A leucine flanked by a glutamate and an arginine, greasy between two charges, marked one loop of the site on this thiol peroxidase from a candidate division KSB1 bacterium. The binder was a nanobody, numbered here straight along its chain. All structures and changes in binding described here were computed, and none was measured.

Target: MAVARAAAVTLGGNPLTLVGPVIKVGDKAPGFTVMGNDWKTVRFDNFGGKPTLISSILSVNTGICDAEIKRFNEEAGKLGDRAQFFTISADLPCSQSIWCGNTGVKNVKTYADHKETSFGLAYGTLVKELRILSRAIFVIDKNGEVSYVEYVPEIGQHPDYDKALAAIQKAAA

Starting nanobody: QVQLQESGGGLVQAGGSLRLSCAASGNTSGLHLMGWYRQAPGKEREFVAAITREGNTAYADSVKGRFTISRDNAKNTVYLQMNSLKPEDTAVYYCASLDDGYWGQGTQVTVSS

Predicted starting complex, target first:
Amino acid sequence: MAVARAAAVTLGGNPLTLVGPVIKVGDKAPGFTVMGNDWKTVRFDNFGGKPTLISSILSVNTGICDAEIKRFNEEAGKLGDRAQFFTISADLPCSQSIWCGNTGVKNVKTYADHKETSFGLAYGTLVKELRILSRAIFVIDKNGEVSYVEYVPEIGQHPDYDKALAAIQKAAA
Amino acid sequence: QVQLQESGGGLVQAGGSLRLSCAASGNTSGLHLMGWYRQAPGKEREFVAAITREGNTAYADSVKGRFTISRDNAKNTVYLQMNSLKPEDTAVYYCASLDDGYWGQGTQVTVSS
Repeated sequence: MAVARAAAVTLGGNPLTLVGPVIKVGDKAPGFTVMGNDWKTVRFDNFGGKPTLISSILSVNTGICDAEIKRFNEEAGKLGDRAQFFTISADLPCSQSIWCGNTGVKNVKTYADHKETSFGLAYGTLVKELRILSRAIFVIDKNGEVSYVEYVPEIGQHPDYDKALAAIQKAAA
Repeated sequence: QVQLQESGGGLVQAGGSLRLSCAASGNTSGLHLMGWYRQAPGKEREFVAAITREGNTAYADSVKGRFTISRDNAKNTVYLQMNSLKPEDTAVYYCASLDDGYWGQGTQVTVSS
């Protein structure tokens, strides 16, 4: 049962509602169904024993080409097969495909949560009023357990990239 | 690059109405979350309203029921219909792309009593 969490996030200081649980370190990572850039549905019930960083974001707009994306892509390249990096938003798959092509990002996988908001509901990042995902970072270890969580309290703010990268590096060790 | 141009501001008596427009130009294909902020003299910039490409909206409590945000995706234009204006609504109104951080130059709205 999805739980509404009133005033759990802000947009420019304006309180908005998140839907779903608050994921905590030690939780078993919830499964979810998303769509790839090829418009095919992908189900993740587990992550194949591979440490995974999931970045929940508002949109992969063409104007988002910043240090965050570059840092995650670089680290994904360094870790190789030891970890995987996902970026999930409520954008359509075509918008995500264009963004990937324009930015040259090839080590981070992007997925669309637009159809049923399965990820947003399972991880508690769905913004009810706007039907977008709030910013959050989750790291899932090789045992499928959450080892790092950050929910960004203001939609316009960035997550702590240093802590997120340290967490995935530790999980991949 | 995206440029945002506001228009429609001006002087109006309390109880009156104004419609603000925000025209976007440049690479507008990525403009998803658009909004209006305002800044009164001596105050911090504050949220007014937001709208997604799909038409989902959010409003600050101070403007609910009086202001309506809308958009025309074919024209790349966002609107703010402001009714029942109060002197407290006097501010510079800024159009913004909230997920990309693009801001317009602002348009002055002055509500006289």

In the starting model that leucine, the target's L130, lay against T52, N56 and A58 of the binder's CDR2, with N56 also hydrogen-bonding to its backbone. The target's L11 was met by the binder's L33, F47 and L98, while framework residues Y37 and F47 covered the neighbouring target residues G12 and N14. Each round made replacements in the incumbent, the best binder up to that point.

In the first round, T52G+T57V+Y59H+Y102G was predicted to underperform the incumbent by a wide margin. The variant could not be placed reliably, so it had no new contacts to read. T52 had rested on the target's L130, whereas the other replaced residues had been peripheral or out of contact. Stripping that side chain to glycine was a plausible cause, though not an isolated one.

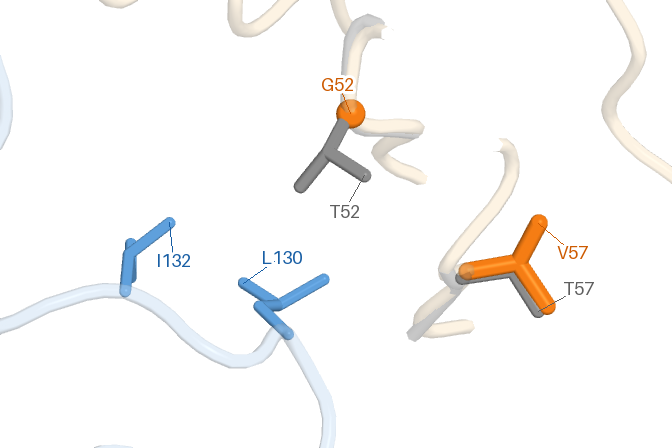
T57V and T52G laid onto the incumbent's pose near the target's L130 and I132, with old side chains gray, new ones orange and target residues blue. Each close-up shows one of several predicted models, with close polar atoms joined by dashes; the text counts only contacts that most of the models share.

With L33A+Y59I+D100Y, the complex was expected to form far less readily. Again no dependable pose emerged. Alanine would have shortened the binder's reach toward the target's L11, and tyrosine put a large ring where D100 of CDR3 had only grazed the target's N61 and G63. Either could have hurt.

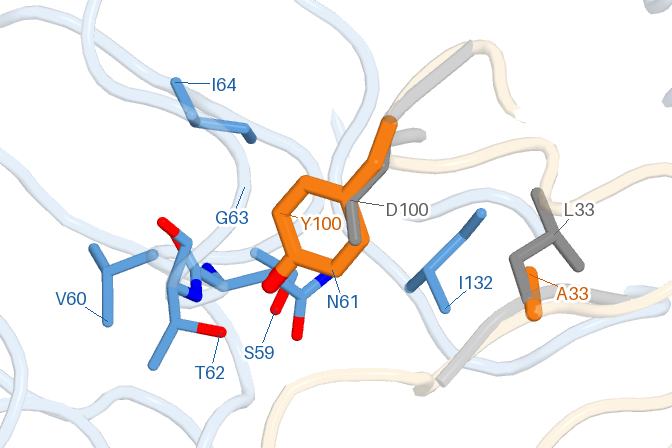
D100Y and L33A laid onto the incumbent's pose, with the target's S59 through I64 and I132.

The N27T+G30H+N56I+D100T variant engaged the target much less strongly than the incumbent in the prediction. Its placement was uncertain. The clearest chemical change was at N56, which had both packed against the target's L130 and bonded to its backbone. Isoleucine could offer the packing but had no side-chain group for a hydrogen bond.

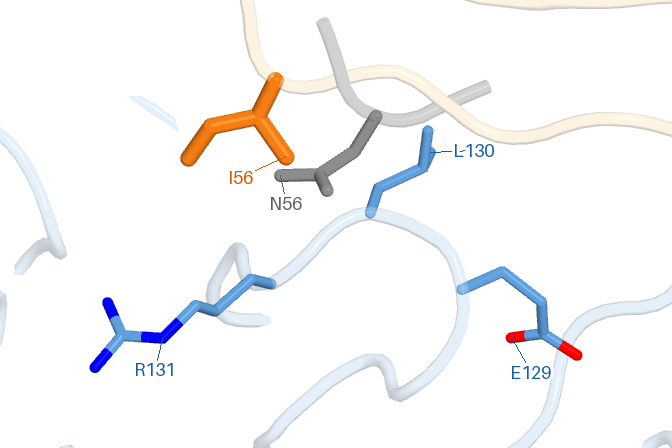
N56I beside the target's E129, L130 and R131.

The complex bearing H32Y+L33V+L98V was likely looser than the incumbent's. In CDR1, Y32 settled against the target's S59, which histidine had only brushed, and the binder's D100 gained a hydrogen bond to the backbone of the target's G63. V98 still met the target's L11, but V33 hardly reached it and the binder's F47 lost its hold there. I took the thinner hydrophobic cover over L11 as the probable cost.

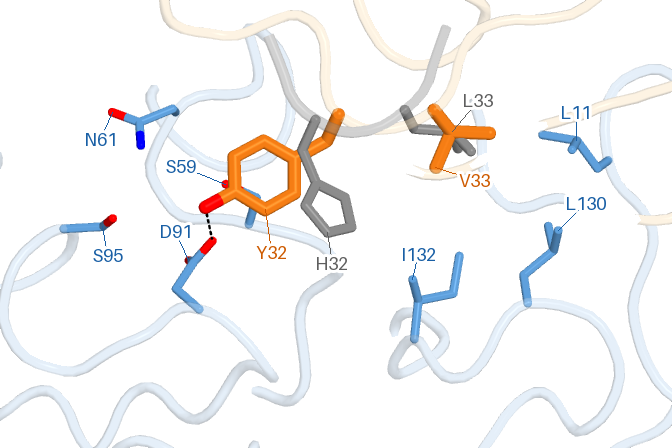
H32Y and L33V among the target's L11, S59, N61, D91, S95, L130 and I132.

Y102D, made alone, was predicted to outperform the incumbent. Neither tyrosine nor aspartate at this CDR3 position kept a steady contact with the target, so the interface did not explain the gain. The replacement was carried forward.

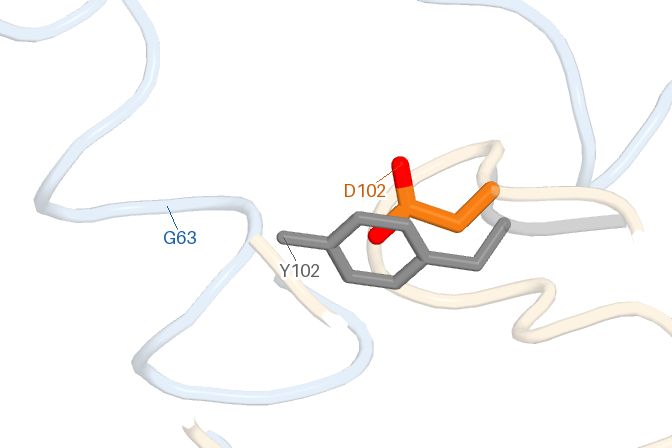
Y102D with the target's G63.

With G30S+H32F+E54A+L98F, the modelled complex formed more readily, and this variant became the incumbent. Where H32 had only skimmed the target's L58, S59, D91 and I132, F32 packed against them, as might be expected of a larger, nonpolar ring beside leucine and isoleucine. F98 kept the contact with the target's L11 using a broader side chain. S30 stayed at the fringe, and position 54 was out of contact before and after. The phenylalanines looked the likeliest contributors, but this round could not divide the credit.

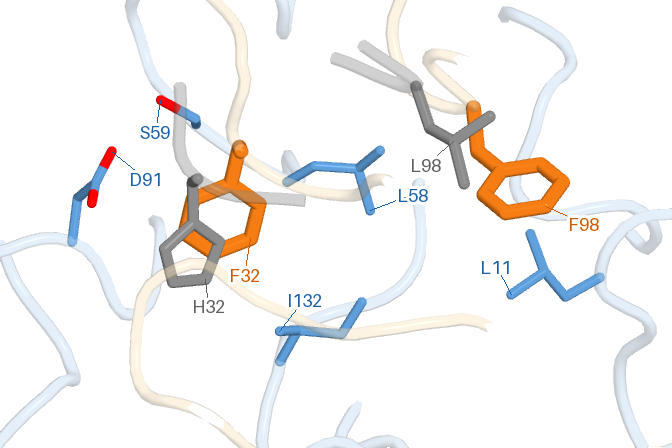
H32F and L98F with the target's L11, L58, S59, D91 and I132.

The F32E+L33F+Y59F variant was computed to engage the target far less strongly than the incumbent. It found no convincing pose. Glutamate brought a negative charge to where F32 had lain against hydrophobic side chains and the target's acidic D91, and a ring at position 33 may have crowded the space beside the target's L11.

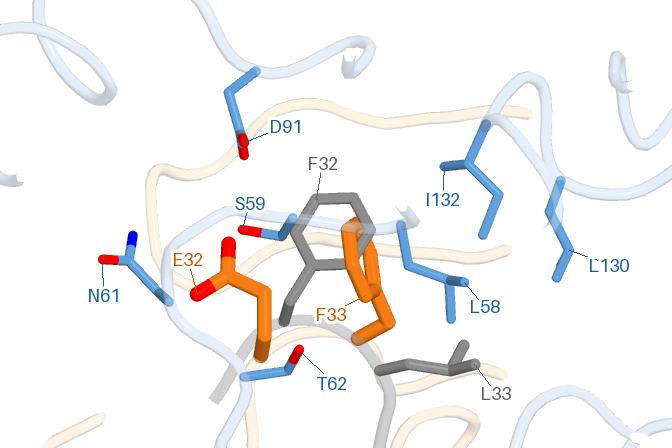
F32E and L33F with the target's L58, S59, N61, T62, D91, L130 and I132.

The complex carrying F32G+L33I+D99A was likely looser than the incumbent's. G32 retained none of the ring's contacts, and I33 packed on the target's L58 instead of L11. A99 still lay against the target's T62, as the aspartate had, and the binder's S30 now rested there too. That addition apparently did not make up for the missing hydrophobic packing.

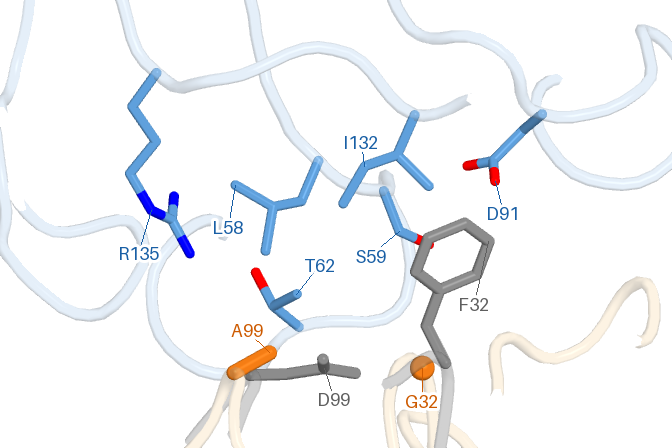
D99A and F32G with the target's L58, S59, T62, D91, I132 and R135.

Predicted binding of F32I+A50I+T52I+D100N fell far short of the incumbent's. The model could not settle on a placement. Isoleucine kept position 32 hydrophobic but gave up the flat ring, and the other isoleucines added bulk where A50 had lain near the target's L11 and L130 and T52 had packed on L130. Crowding was a reasonable guess.

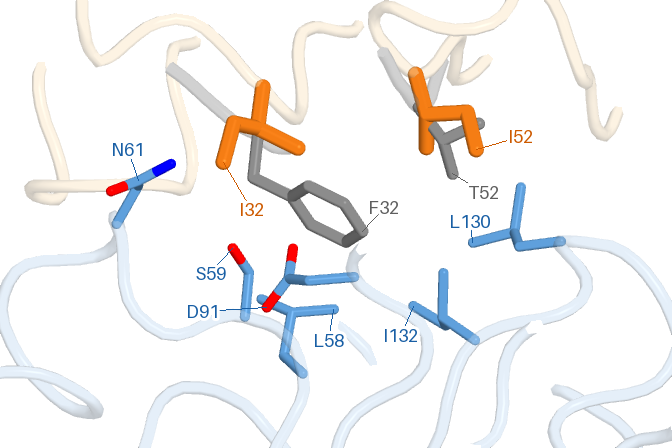
F32I and T52I with the target's L58, S59, N61, D91, L130 and I132.

With F98L alone, the complex was expected to form much less readily. Leucine still packed on the target's L11, so the identity of the partner did not account for so large a drop. The ring presumably covered L11 better or held CDR3 in a more suitable shape. This reversal did isolate position 98, showing that the predictions strongly preferred phenylalanine to leucine in this background.

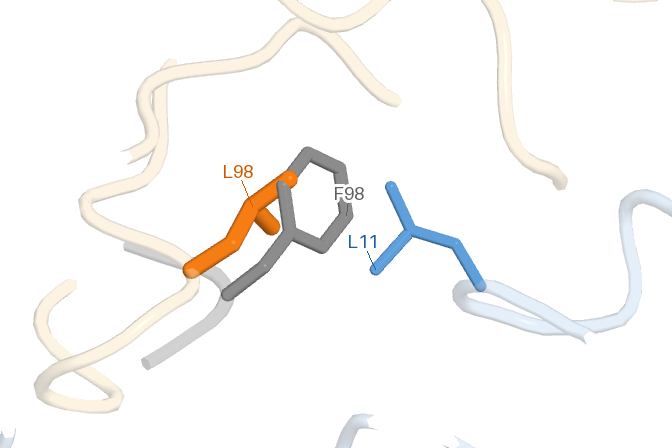
F98L beside the target's L11.

The S30E+A58P+D100G variant engaged the target far more weakly than the incumbent, as modelled. No reliable pose came out. A58 had been part of the cradle for the target's L130, and proline, which restricts the backbone and removes its amide hydrogen, could have distorted it. S30 and D100 had made only glancing contacts around the target's T62.

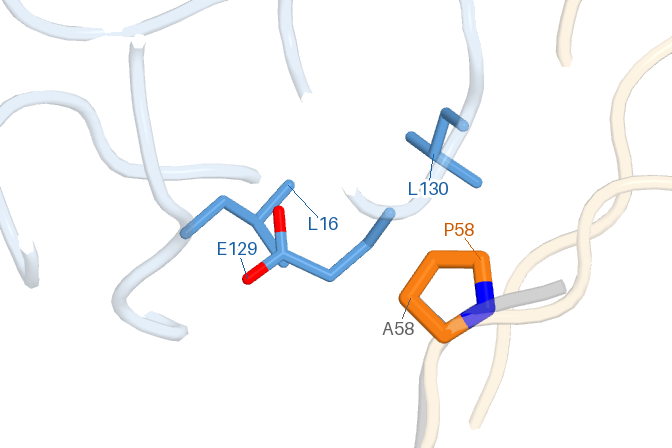
A58P laid onto the incumbent's pose, with the target's L16, E129 and L130.

The complex bearing S30Q+F32L+D99K+D100N was likely much looser than the incumbent's. Its geometry was left unresolved. Leucine removed the ring from the target's L58 and I132, while CDR3 lost adjacent negative charges and gained a positive one. Lysine at position 99, where aspartate had packed on the target's T62, might also have been repelled by the target's nearby R135.

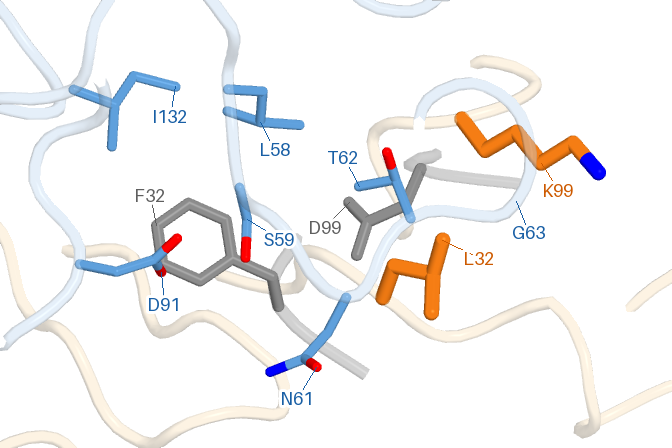
F32L and D99K with the target's L58, S59, N61, T62, G63, D91 and I132.

S30R+T57P+D100S was predicted to underperform the incumbent badly. It too lacked a trustworthy pose, although none of the replaced residues had more than brushed the target, so lost contacts explained little. Proline at 57, between the binder's N56 and A58, may have disturbed the stretch holding the target's L130.

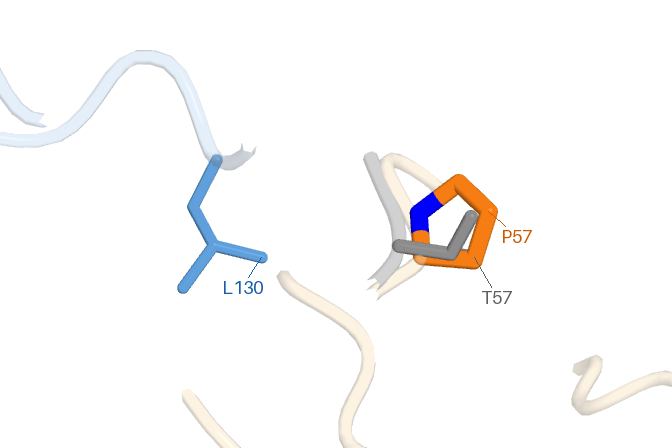
T57P laid onto the incumbent's pose beside the target's L130.

With F32D+R53H+F98V+D99Q, the computed complex formed far less readily. The variant could not be positioned with any assurance. It gave up both rings, the salt bridge from the binder's R53 to the target's D91, and the charge of the binder's D99 beside the target's T62. Given the F98L result, shrinking position 98 might have been enough by itself.

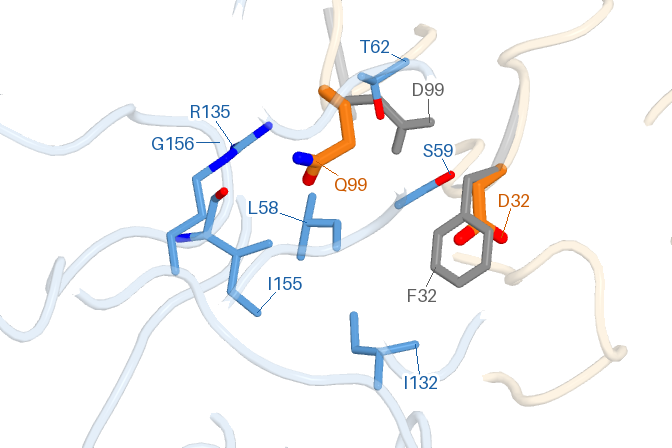
D99Q and F32D laid onto the incumbent's pose, with the target's L58, S59, T62, I132, R135, I155 and G156.

The S29K variant was predicted to engage the target about as strongly as the incumbent. The backbone of S29 in CDR1 had hydrogen-bonded to the target's N61, whereas K29 only grazed that residue and formed no salt bridge. Neither losing that bond nor adding a positive charge seemed to matter much, and serine stayed.

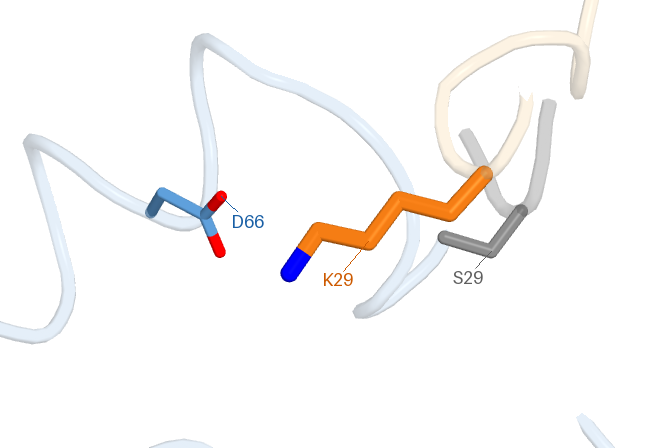
S29K with the target's D66.

The complex bearing S29R+R53L+D102Y was likely tighter than the incumbent's, and all of these replacements were kept. R29 hydrogen-bonded to the backbone of the target's V60 and T62, packed on N61 and formed a salt bridge with D66. Its guanidinium group can donate hydrogen bonds in several directions, which may be why it engaged this loop where lysine had not. The binder's F32 gained packing on the target's T62, and the binder's D99 added packing on I64 and a bond to the backbone of G63. Meanwhile L53 gave up the salt bridge to the target's D91, and the restored Y102 made no steady contact. R29 was the most persuasive explanation, but it was never tested alone.

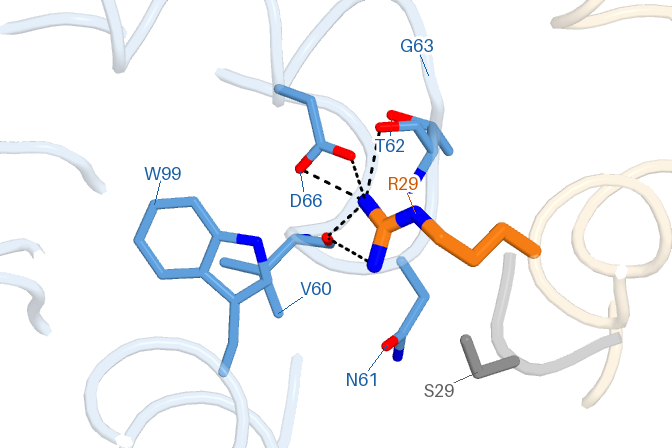
S29R with the target's V60, N61, T62, G63, D66 and W99.

That variant was the best overall, with a confidently modelled interface and predicted binding far better than at the start. Its net difference from the starting nanobody was S29R+G30S+H32F+R53L+E54A+L98F.

Final nanobody: QVQLQESGGGLVQAGGSLRLSCAASGNTRSLFLMGWYRQAPGKEREFVAAITLAGNTAYADSVKGRFTISRDNAKNTVYLQMNSLKPEDTAVYYCASFDDGYWGQGTQVTVSS

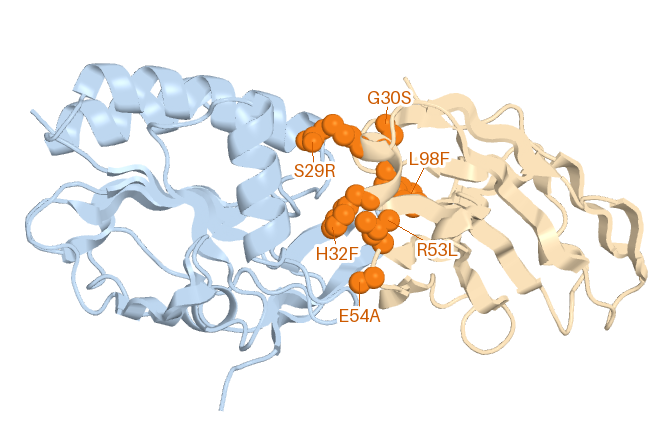
The whole final complex, with the target pale blue, the binder pale orange and side chains that differ from the start as orange spheres.

Taken together, the predictions favored generous hydrophobic cover for the target's L11, supplied by the binder's L33, F47 and F98, with Y37 alongside on the target's G12. The ring at 98 had the most direct support. They also favored phenylalanine at binder position 32, against the target's L58, S59, T62 and I132, and an undisturbed T52, N56 and A58 around the target's L130. The target's polar stretch from V60 to D66 was best met by arginine at binder position 29 and aspartate at 99, the latter hydrogen-bonding to the target's T62 and G63 and pairing with its R135. The salt bridge from binder position 53 appeared dispensable.

The predictions disfavored smaller side chains at binder position 98, nonaromatic ones at 32, departures from leucine at 33, and glycine, proline or added bulk in the CDR2 cradle. Every variant that replaced the binder's D100 also fared poorly, despite its slight contact with the target. Apart from F98L, these warnings came from combined replacements, so they marked positions to treat cautiously without establishing the cost of any one change.